# Shaping a minibinder against a halobacterial GrpB domain

The starting design is a 70-residue minibinder with two helices that lie against its target, a GrpB domain from Halobacteria (a predicted nucleotidyltransferase of the UPF0157 family). All structures and binding effects described here are computed, and none is measured.

Target sequence: MDLKDRNVTFESDPYWPERYEDERERLLEVAGDRLLGVFHVGSTAIRDLPGKPALDIVAVYTDEESVQTAAEKLDEREGYERESDSTVVRWEDEYAVFVKLHAQDDQRVRNQLVFREYLRENPDARNEYERIKRTALEEHPEDLETYTKAKSEVVASILERARKEGYEERLPGFV

Starting binder sequence: MSEDGRRGNSPRGRRLRAYFKAELRLADRFVREADAFAAEAASLPPSSPRSIRAKRRAAYLYLLSWPVFI

Modelled complex:
């Protein structure tokens, strides 16, 4: 599959915040027990950052047992498919909704939130990431793993800068 | 809309689904590899060079597993 086709329609879609709020409400209704917080992450959570048509959601629960119960409840809901122990997906024609369920105190959650907030507040970093992403896509249009690895250095650099500037200390205590 | 009630059935929707499933498989592999290095690190003295290297490898693989920032 050509990786470039995934980015073509993204830049003109103003509806991600509304789609996120709708999905947040579904999550609270269906799998809200023991839920501590819900976050929109990924490129669609960052204004003016082109990316894949993916509504990425991190849902943080009290503990792993609560994560598994929530995943089971979502999997029973129409339109949702459980793809792993902790990821449930709802497929749309033009995008997908990824609900990633985590217990408290997970560095992977903190990484995503720190990255998101830094890019939201720092246009130069946002533009740097976009350029690196486009270059990686041009160089590796059919190799997902190499494409992913080619971005890892800039992602790590951005996380390091964000942490030095205090972005991790801004996060809720349960993440 | 289709009477089957499923979304993502268009040719574009099927291509996106196939791509995203490939991403999910890759992310799962990175997490499994990271978990193995994390377990190795936990089995060793924390300050040993081998434990430190295993922790670094795990951290790198965990970073790669959330390609949402791709």
């Amino acid at each position: 599959m050509d990786l470039k086709d995934r980015n073509v329609t993204f830049e003109s879609d103003p509806y991600w915040p509304e789609r996120y709020e709708d999905e947040r409400e579904r999550l609270l209704e269906v799998a809200g027990d023991r839920l501590l917080g819900v976050f929109h992450v990924g490129s669609t959570a960052i204004r003016d950052l082109p990316g894949k048509p993916a509504l990425d959601i991190v849902a943080v629960y009290t503990d792993e047992e609560s994560v598994q119960t929530a995943a089971e409840k979502l999997d029973e809901r129409e339109g949702y498919e459980r793809e792993s122990d902790s990821t449930v997906v709802r497929w749309e024609d033009e995008y997908a909704v990824f609900v990633k369920l985590h217990a408290q105190d997970d560095q992977r959650v903190r990484n995503q939130l720190v990255f998101r907030e830094y890019l939201r507040e720092n246009p130069d970093a946002r533009n740097e990431y976009e350029r690196i992403k486009r270059t990686a896509l041009e160089e590796h249009p059919e190799d997902l793993e190499t494409y992913t690895k080619a971005k890892s250095e800039v992602v790590a650099s951005i996380l390091e800068r964000a942490r030095k500037e205090g972005y991790e200390e801004r996060l809720p205590g349960f993440v | 809309m289709s009477e089957d009630g499923r979304r993502g059935n268009s040719p574009r929707g099927r291509r996106l689904r196939a791509y995203f499933k490939a991403e999910l498989r890759l992310a799962d592999r990175f997490v499994r590899e990271a978990d193995a290095f994390a377990a190795e690190a936990a089995s060793l003295p924390p300050s040993s060079p081998r434990s430190i290297r295993a922790k670094r490898r795990a951290a790198y693989l965990y970073l790669l597993s959330w390609p949402v920032f791709i």

On the binder's first helix, Phe20 and Leu24 rest on the target's strands around Phe98, while Lys21, Glu23 and Arg29 form salt bridges with the target's Glu83, Lys52 and Glu145. The second helix sets Trp66 against the target's Asn111, Gln112, Phe115 and Val155. At the C-terminus, the backbone of Ile70 hydrogen-bonds to the target's Tyr129 and Lys133.

Each variant is made from and compared with the baseline, the best design so far. Edits always refer to binder positions.

## The C-terminus and the first helix

Problem: What does R12P + I70D do to the starting design?

Solution: Predicted binding stays about level, and the baseline stands. Proline in the first helix gives up Arg12's salt bridge with the target's Glu94. Asp70 keeps isoleucine's backbone hydrogen bonds, adds one to the target's Ser43, and pairs with its Lys52 and Lys151. Meanwhile, binder Trp66 shifts from the target's Phe115 and Val155 toward Arg108. Gains and losses may cancel.

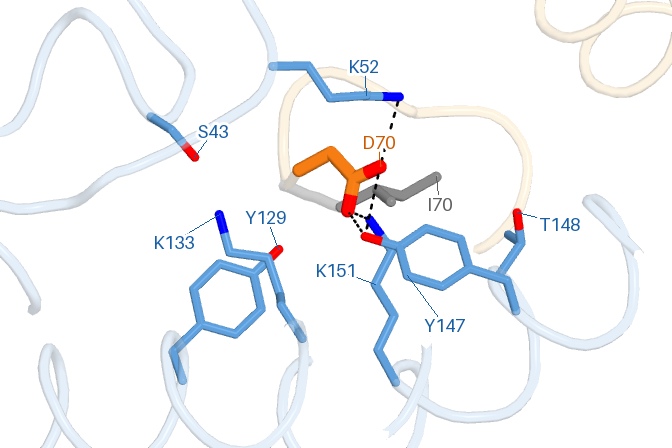
I70D is shown near Ser43, Lys52, Tyr129, Lys133 and Lys151, with the old side chain gray, the new one orange and target residues blue. The close-ups each come from a single predicted structure, whose polar contacts are dashed; the discussion ignores those that don't recur across predictions.

Problem: How does the first helix respond to Y19F + A22H?

Solution: The pair makes no appreciable difference to predicted binding and is set aside. Phe19 keeps tyrosine's packing on the target's Leu3, Arg6 and Lys52, but exchanges Leu144 for Met1. His22 packs on that same Leu144, which alanine only grazes, so the contact may simply pass between binder residues.

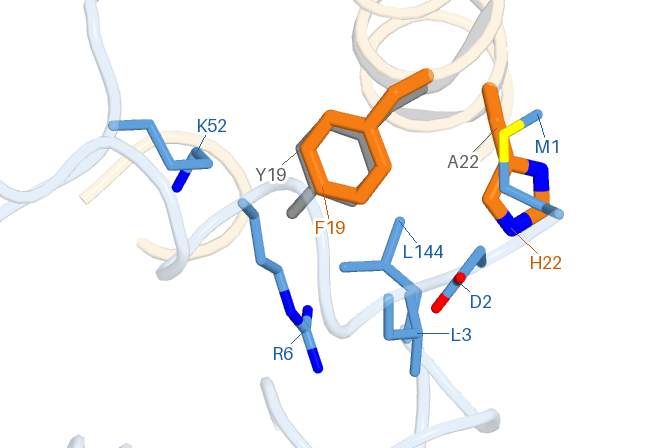
Y19F + A22H is shown with the target's Met1, Leu3, Arg6, Lys52 and Leu144.

## Position 63 and the face of the first helix

Problem: What follows when L63E puts an acid on the second helix?

Solution: This edit is predicted to strengthen binding, and the variant becomes the baseline. Leu63 packs on the target's Ala156, whereas Glu63 hydrogen-bonds to its Asn111. A carboxylate can accept a hydrogen bond from an amide, which leucine cannot, and the target's nearby Arg108 may also favor a negative charge. Farther away, binder Lys21 gains a salt bridge with the target's Glu81, and binder Leu24 settles onto Val89 and Trp91, so some of the benefit may come from overall seating.

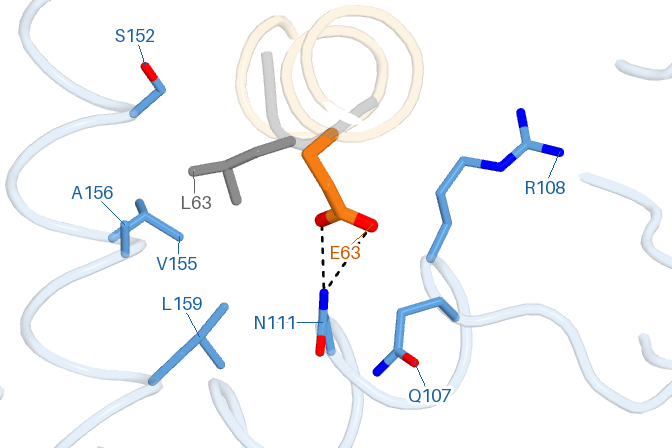
L63E is shown with the target's Arg108, Asn111 and Ala156.

Problem: With Glu63 in place, what does Y19F do alone?

Solution: Binding is predicted to be much the same, so Tyr19 stays. Phenylalanine keeps the packing on the target's Met1, Leu3, Lys52 and Leu144 and loses Arg6, while binder Arg7 picks up a salt bridge with the target's Glu92. The ring appears to do the work, with little need for the hydroxyl.

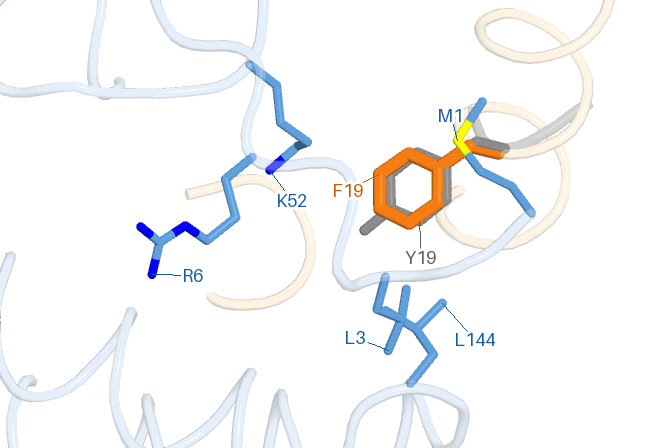
Y19F is shown among the target's Met1, Leu3, Arg6, Lys52 and Leu144.

Problem: What happens when L16R + E63R places an arginine on each helix?

Solution: The pair is predicted to weaken binding sharply and is discarded. Arg16 retains leucine's packing on the target's Pro53 and Glu94 and adds a hydrogen bond to the Asp93 backbone. Arg63 loses the bond to the target's Asn111 and only brushes Ser152 and Ala156. Binder Leu24 also comes off the target's Val89 and Trp91. Position 63 is the likelier cause, since it loses its partner and turns positive near the target's Arg108, but Arg16 could contribute.

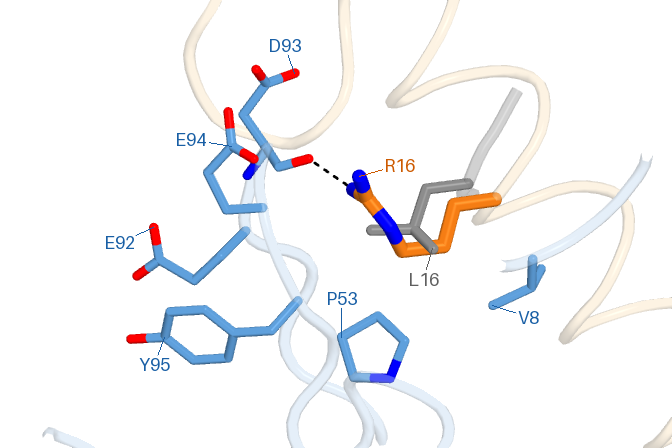
L16R is shown beside the target's Pro53, Asp93 and Glu94.

Problem: How does the design fare with E3Q + F20Y?

Solution: Little changes in predicted binding, and neither edit is kept. Position 3, in the N-terminal loop, has no lasting target contact with either residue. Tyr20 keeps phenylalanine's packing on the target's Lys52, Trp91, Ala96 and Phe98, but trades packing on Pro53 and Ala54 for a hydrogen bond to the Pro53 backbone. The site seems to accept either ring.

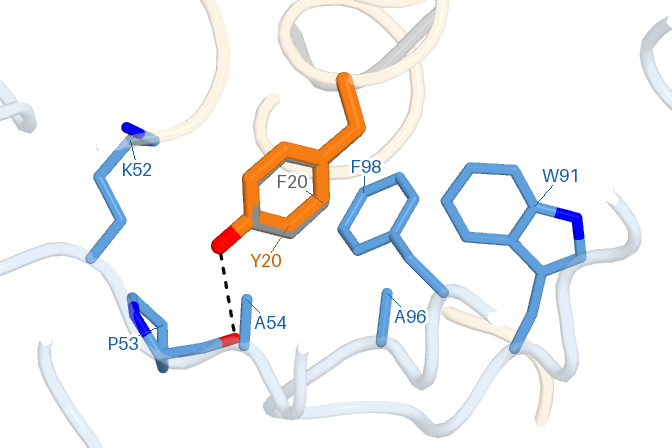
F20Y is shown with the target's Lys52, Pro53, Ala54, Trp91, Ala96 and Phe98.

## The N-terminus and the end of the second helix

Problem: What is the effect of M1L?

Solution: The prediction for binding is essentially unchanged, and Met1 remains in the binder. Neither methionine nor leucine holds a contact with the target, which fits a loose chain end.

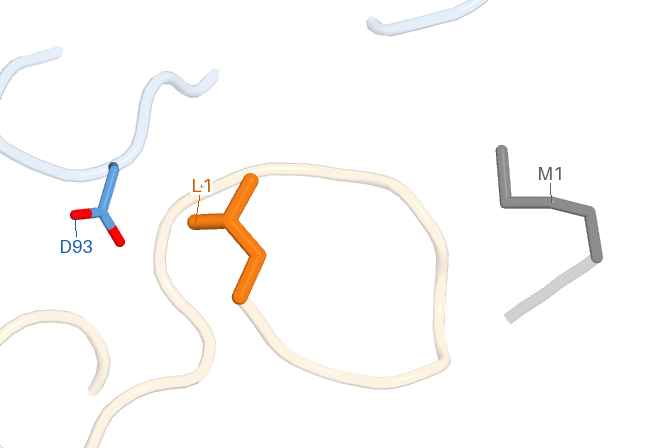
M1L is shown with the target's Asp93, the old binder laid onto the new pose.

Problem: What comes of the extra bulk in A22I + V68I?

Solution: Predicted binding holds roughly steady, and the baseline is retained. Ile22, like alanine, hardly reaches the target's Leu144, and binder Tyr19 loses its packing there. On the second helix, Ile68 packs on the target's Thr148 as valine does, and gains backbone hydrogen bonds to Lys52 and Lys151. Those new bonds bring no evident net benefit.

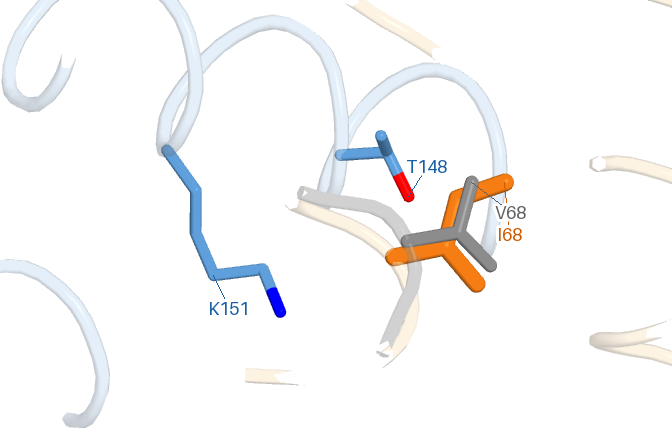
V68I is shown next to the target's Thr148 and Lys151.

Problem: What does W66N do on the second helix?

Solution: This single edit is predicted to weaken binding greatly, so Trp66 stays. In the baseline, tryptophan spans the target's Arg108, Asn111, Gln112, Phe115, Val155 and Leu159. Asparagine packs only on Arg108. Binder Tyr62 loses that arginine, and binder Leu24 loses the target's Val89 and Trp91. A small polar amide probably cannot fill the space between these target helices, and the disturbance seems to spread across the interface.

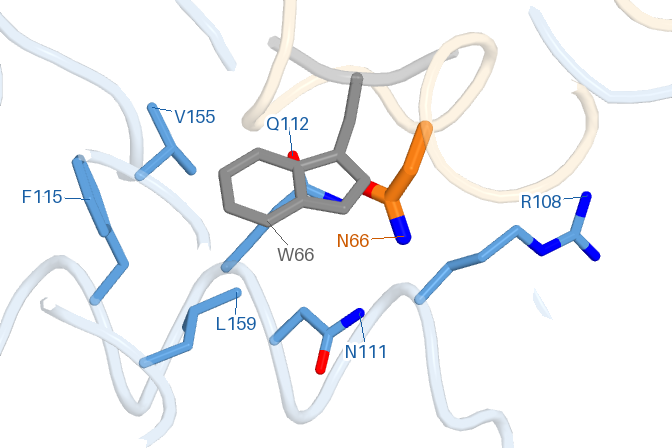
W66N is shown with the target's Arg108, Asn111, Gln112, Phe115, Val155 and Leu159.

## The Asp93 loop and binder positions 30 and 70

Problem: What does G13A change early in the first helix?

Solution: No real shift in binding is predicted, and the edit is left behind. Alanine packs on the target's Asp93, which glycine scarcely touches, and binder Gly8 gains a backbone hydrogen bond to the same residue. Alanine generally suits helices, but a methyl group against this polar loop apparently adds little.

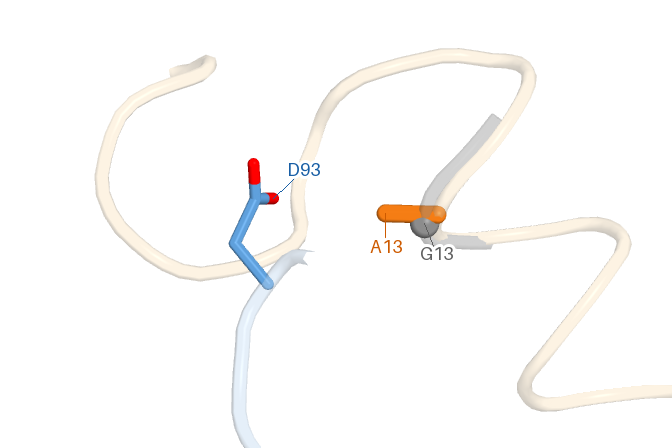
G13A is shown beside the target's Asp93.

Problem: How do the two charges of F30R + I70E play out?

Solution: Much weaker binding is predicted, and both edits are dropped. On the first helix, Arg30 replaces phenylalanine's packing on the target's Glu145 with hydrogen bonds to that residue's backbone and to Thr148. Glu70 forms salt bridges with the target's Lys52 and Lys151, but gives up the packing on Gly42, Phe115 and Tyr129 that isoleucine has in this baseline. The new polar contacts may not repay the lost packing. Aspartate at 70 is tolerated in the earlier pairing, on a different baseline, so negative charge there is not a sufficient explanation, and losing Phe30 may matter.

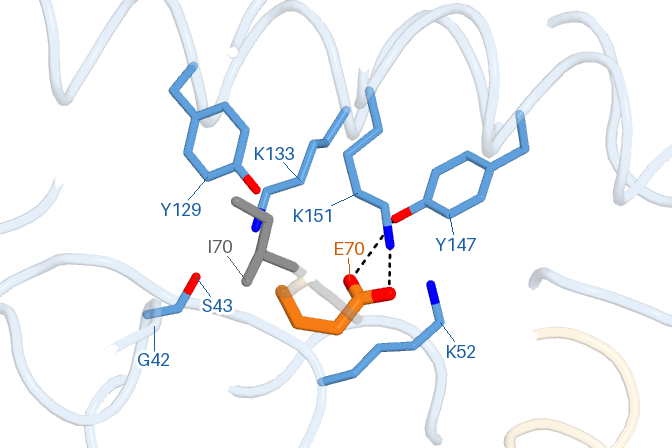
I70E is shown with the target's Gly42, Ser43, Lys52, Tyr129, Lys133 and Lys151.

Problem: What happens when G8Y adds a ring to the N-terminal loop?

Solution: The variant is on a par with the baseline in predicted binding and does not replace it. Tyr8 packs on the target's Asp93, where glycine makes only a glancing contact. As with Ala13, extra packing on this residue seems to count for little.

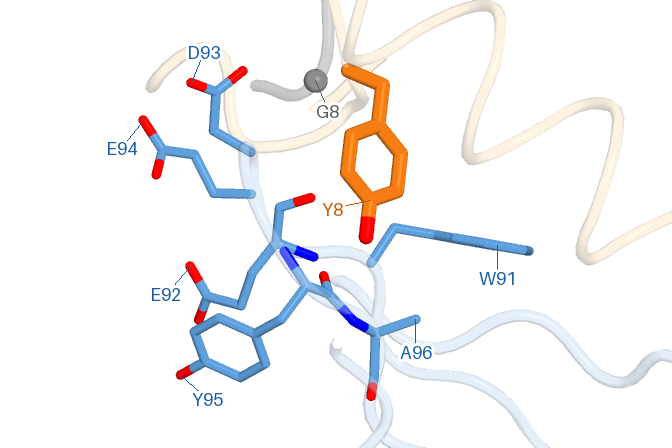
G8Y is shown near the target's Glu92, Asp93 and Glu94.

Problem: What is the result of F30M + I70K?

Solution: Together these edits are predicted to weaken binding severely, and the baseline stands. Met30 only skims the target's Glu145 and Thr148. Lys70 loses isoleucine's packing and its backbone bonds to the target's Tyr129 and Lys133. It pairs instead with the target's Asp56, close to the like charge of Lys100. Binder Leu24 again leaves the target's Val89 and Trp91. A displaced C-terminus is a plausible cause, but Phe30 is also replaced, so the effects cannot be separated.

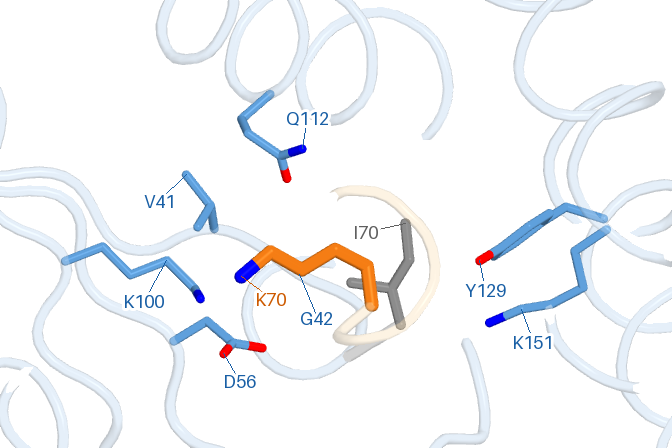
I70K is shown with the target's Gly42, Asp56, Lys100, Tyr129 and Lys151.

## The two helices and their partners Trp91, Asn111 and Val155

Problem: What does removing charges with R17Y + E63N do?

Solution: Predicted binding is comparable, so Arg17 and Glu63 remain. Tyr17 packs on the target's Trp91 as arginine does, although the salt bridges from binder positions 17 and 21 to the target's Glu81 disappear. Asn63 preserves the hydrogen bond to the target's Asn111. Across leucine, glutamate, arginine and asparagine, the pattern suggests that this bond matters more than a negative charge.

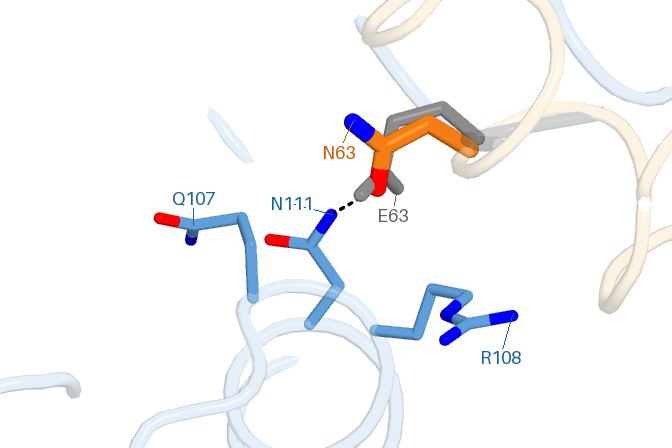
E63N is shown with the target's Gln107, Arg108 and Asn111.

Problem: How does A18R + P67L affect the design?

Solution: The pair is predicted to strengthen binding, and both edits enter the baseline. Position 18, on the first helix, has no persistent target contact before or after. On the second helix, Leu67 keeps proline's backbone hydrogen bond to the target's Lys151 and its packing on Ser152, and also reaches Val155. Binder Glu63 gains packing on the target's Asn111, though Arg17 loses its salt bridge with the target's Glu81 and Trp66 loses contact with its Leu159. Leucine's longer hydrophobic reach and better fit to a helix are plausible reasons, but neither edit is tested alone.

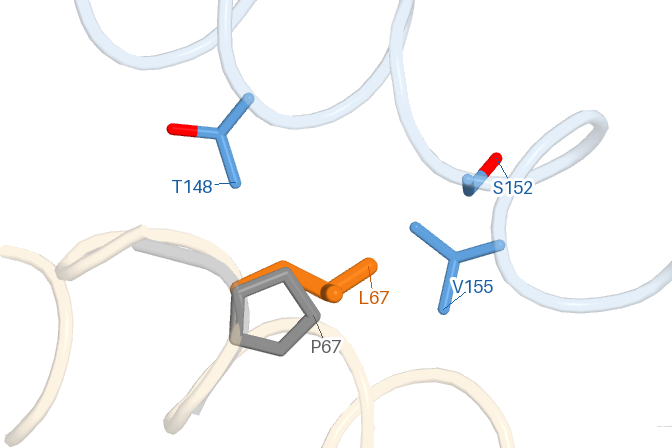
P67L is shown against the target's Thr148, Ser152 and Val155.

## What this target wants from a binder

The best design overall carries A18R + L63E + P67L. It is predicted to bind far more strongly than the starting design, and its interface is modelled with confidence.

Final binder sequence: MSEDGRRGNSPRGRRLRRYFKAELRLADRFVREADAFAAEAASLPPSSPRSIRAKRRAAYLYELSWLVFI

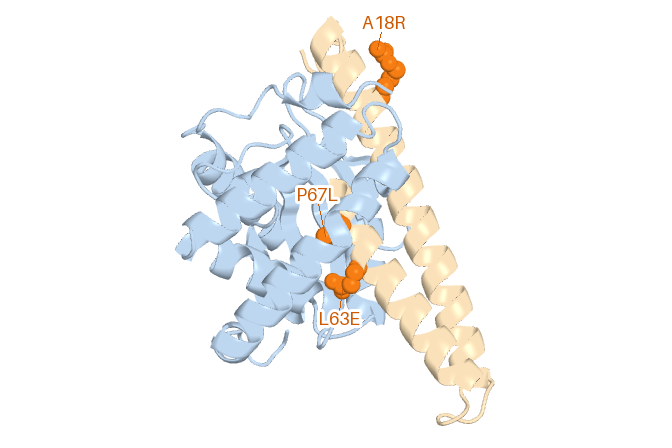
The final complex is shown with the target pale blue, the binder pale orange and the side chains that differ from the start as orange spheres.

On the binder's second helix, the predictions favor a large hydrophobic ring at 66, where tryptophan lies against the target's Arg108, Asn111, Gln112, Phe115 and Val155. Position 63 suits a hydrogen-bond partner for the target's Asn111, with glutamate best supported and asparagine apparently comparable. Leucine at 67 reaches the target's Val155 and is favored in combination with Arg18.

On the first helix, the favored designs hold an aromatic ring at 20 against the target's Trp91 and Phe98, with Leu24 packed alongside. Position 19 accepts tyrosine or phenylalanine. Binder Lys21, Glu23 and Arg29 complement the target's Glu83, Lys52 and Glu145, though their importance is untested.

The predictions argue against a small polar residue at 66. Less directly, they argue against arginine at 63 and against replacing Phe30 while putting a long charged side chain at 70. Extra bulk at binder positions 8, 13 and 22 brings no clear predicted gain, and new salt bridges are no guarantee of one when existing packing is lost.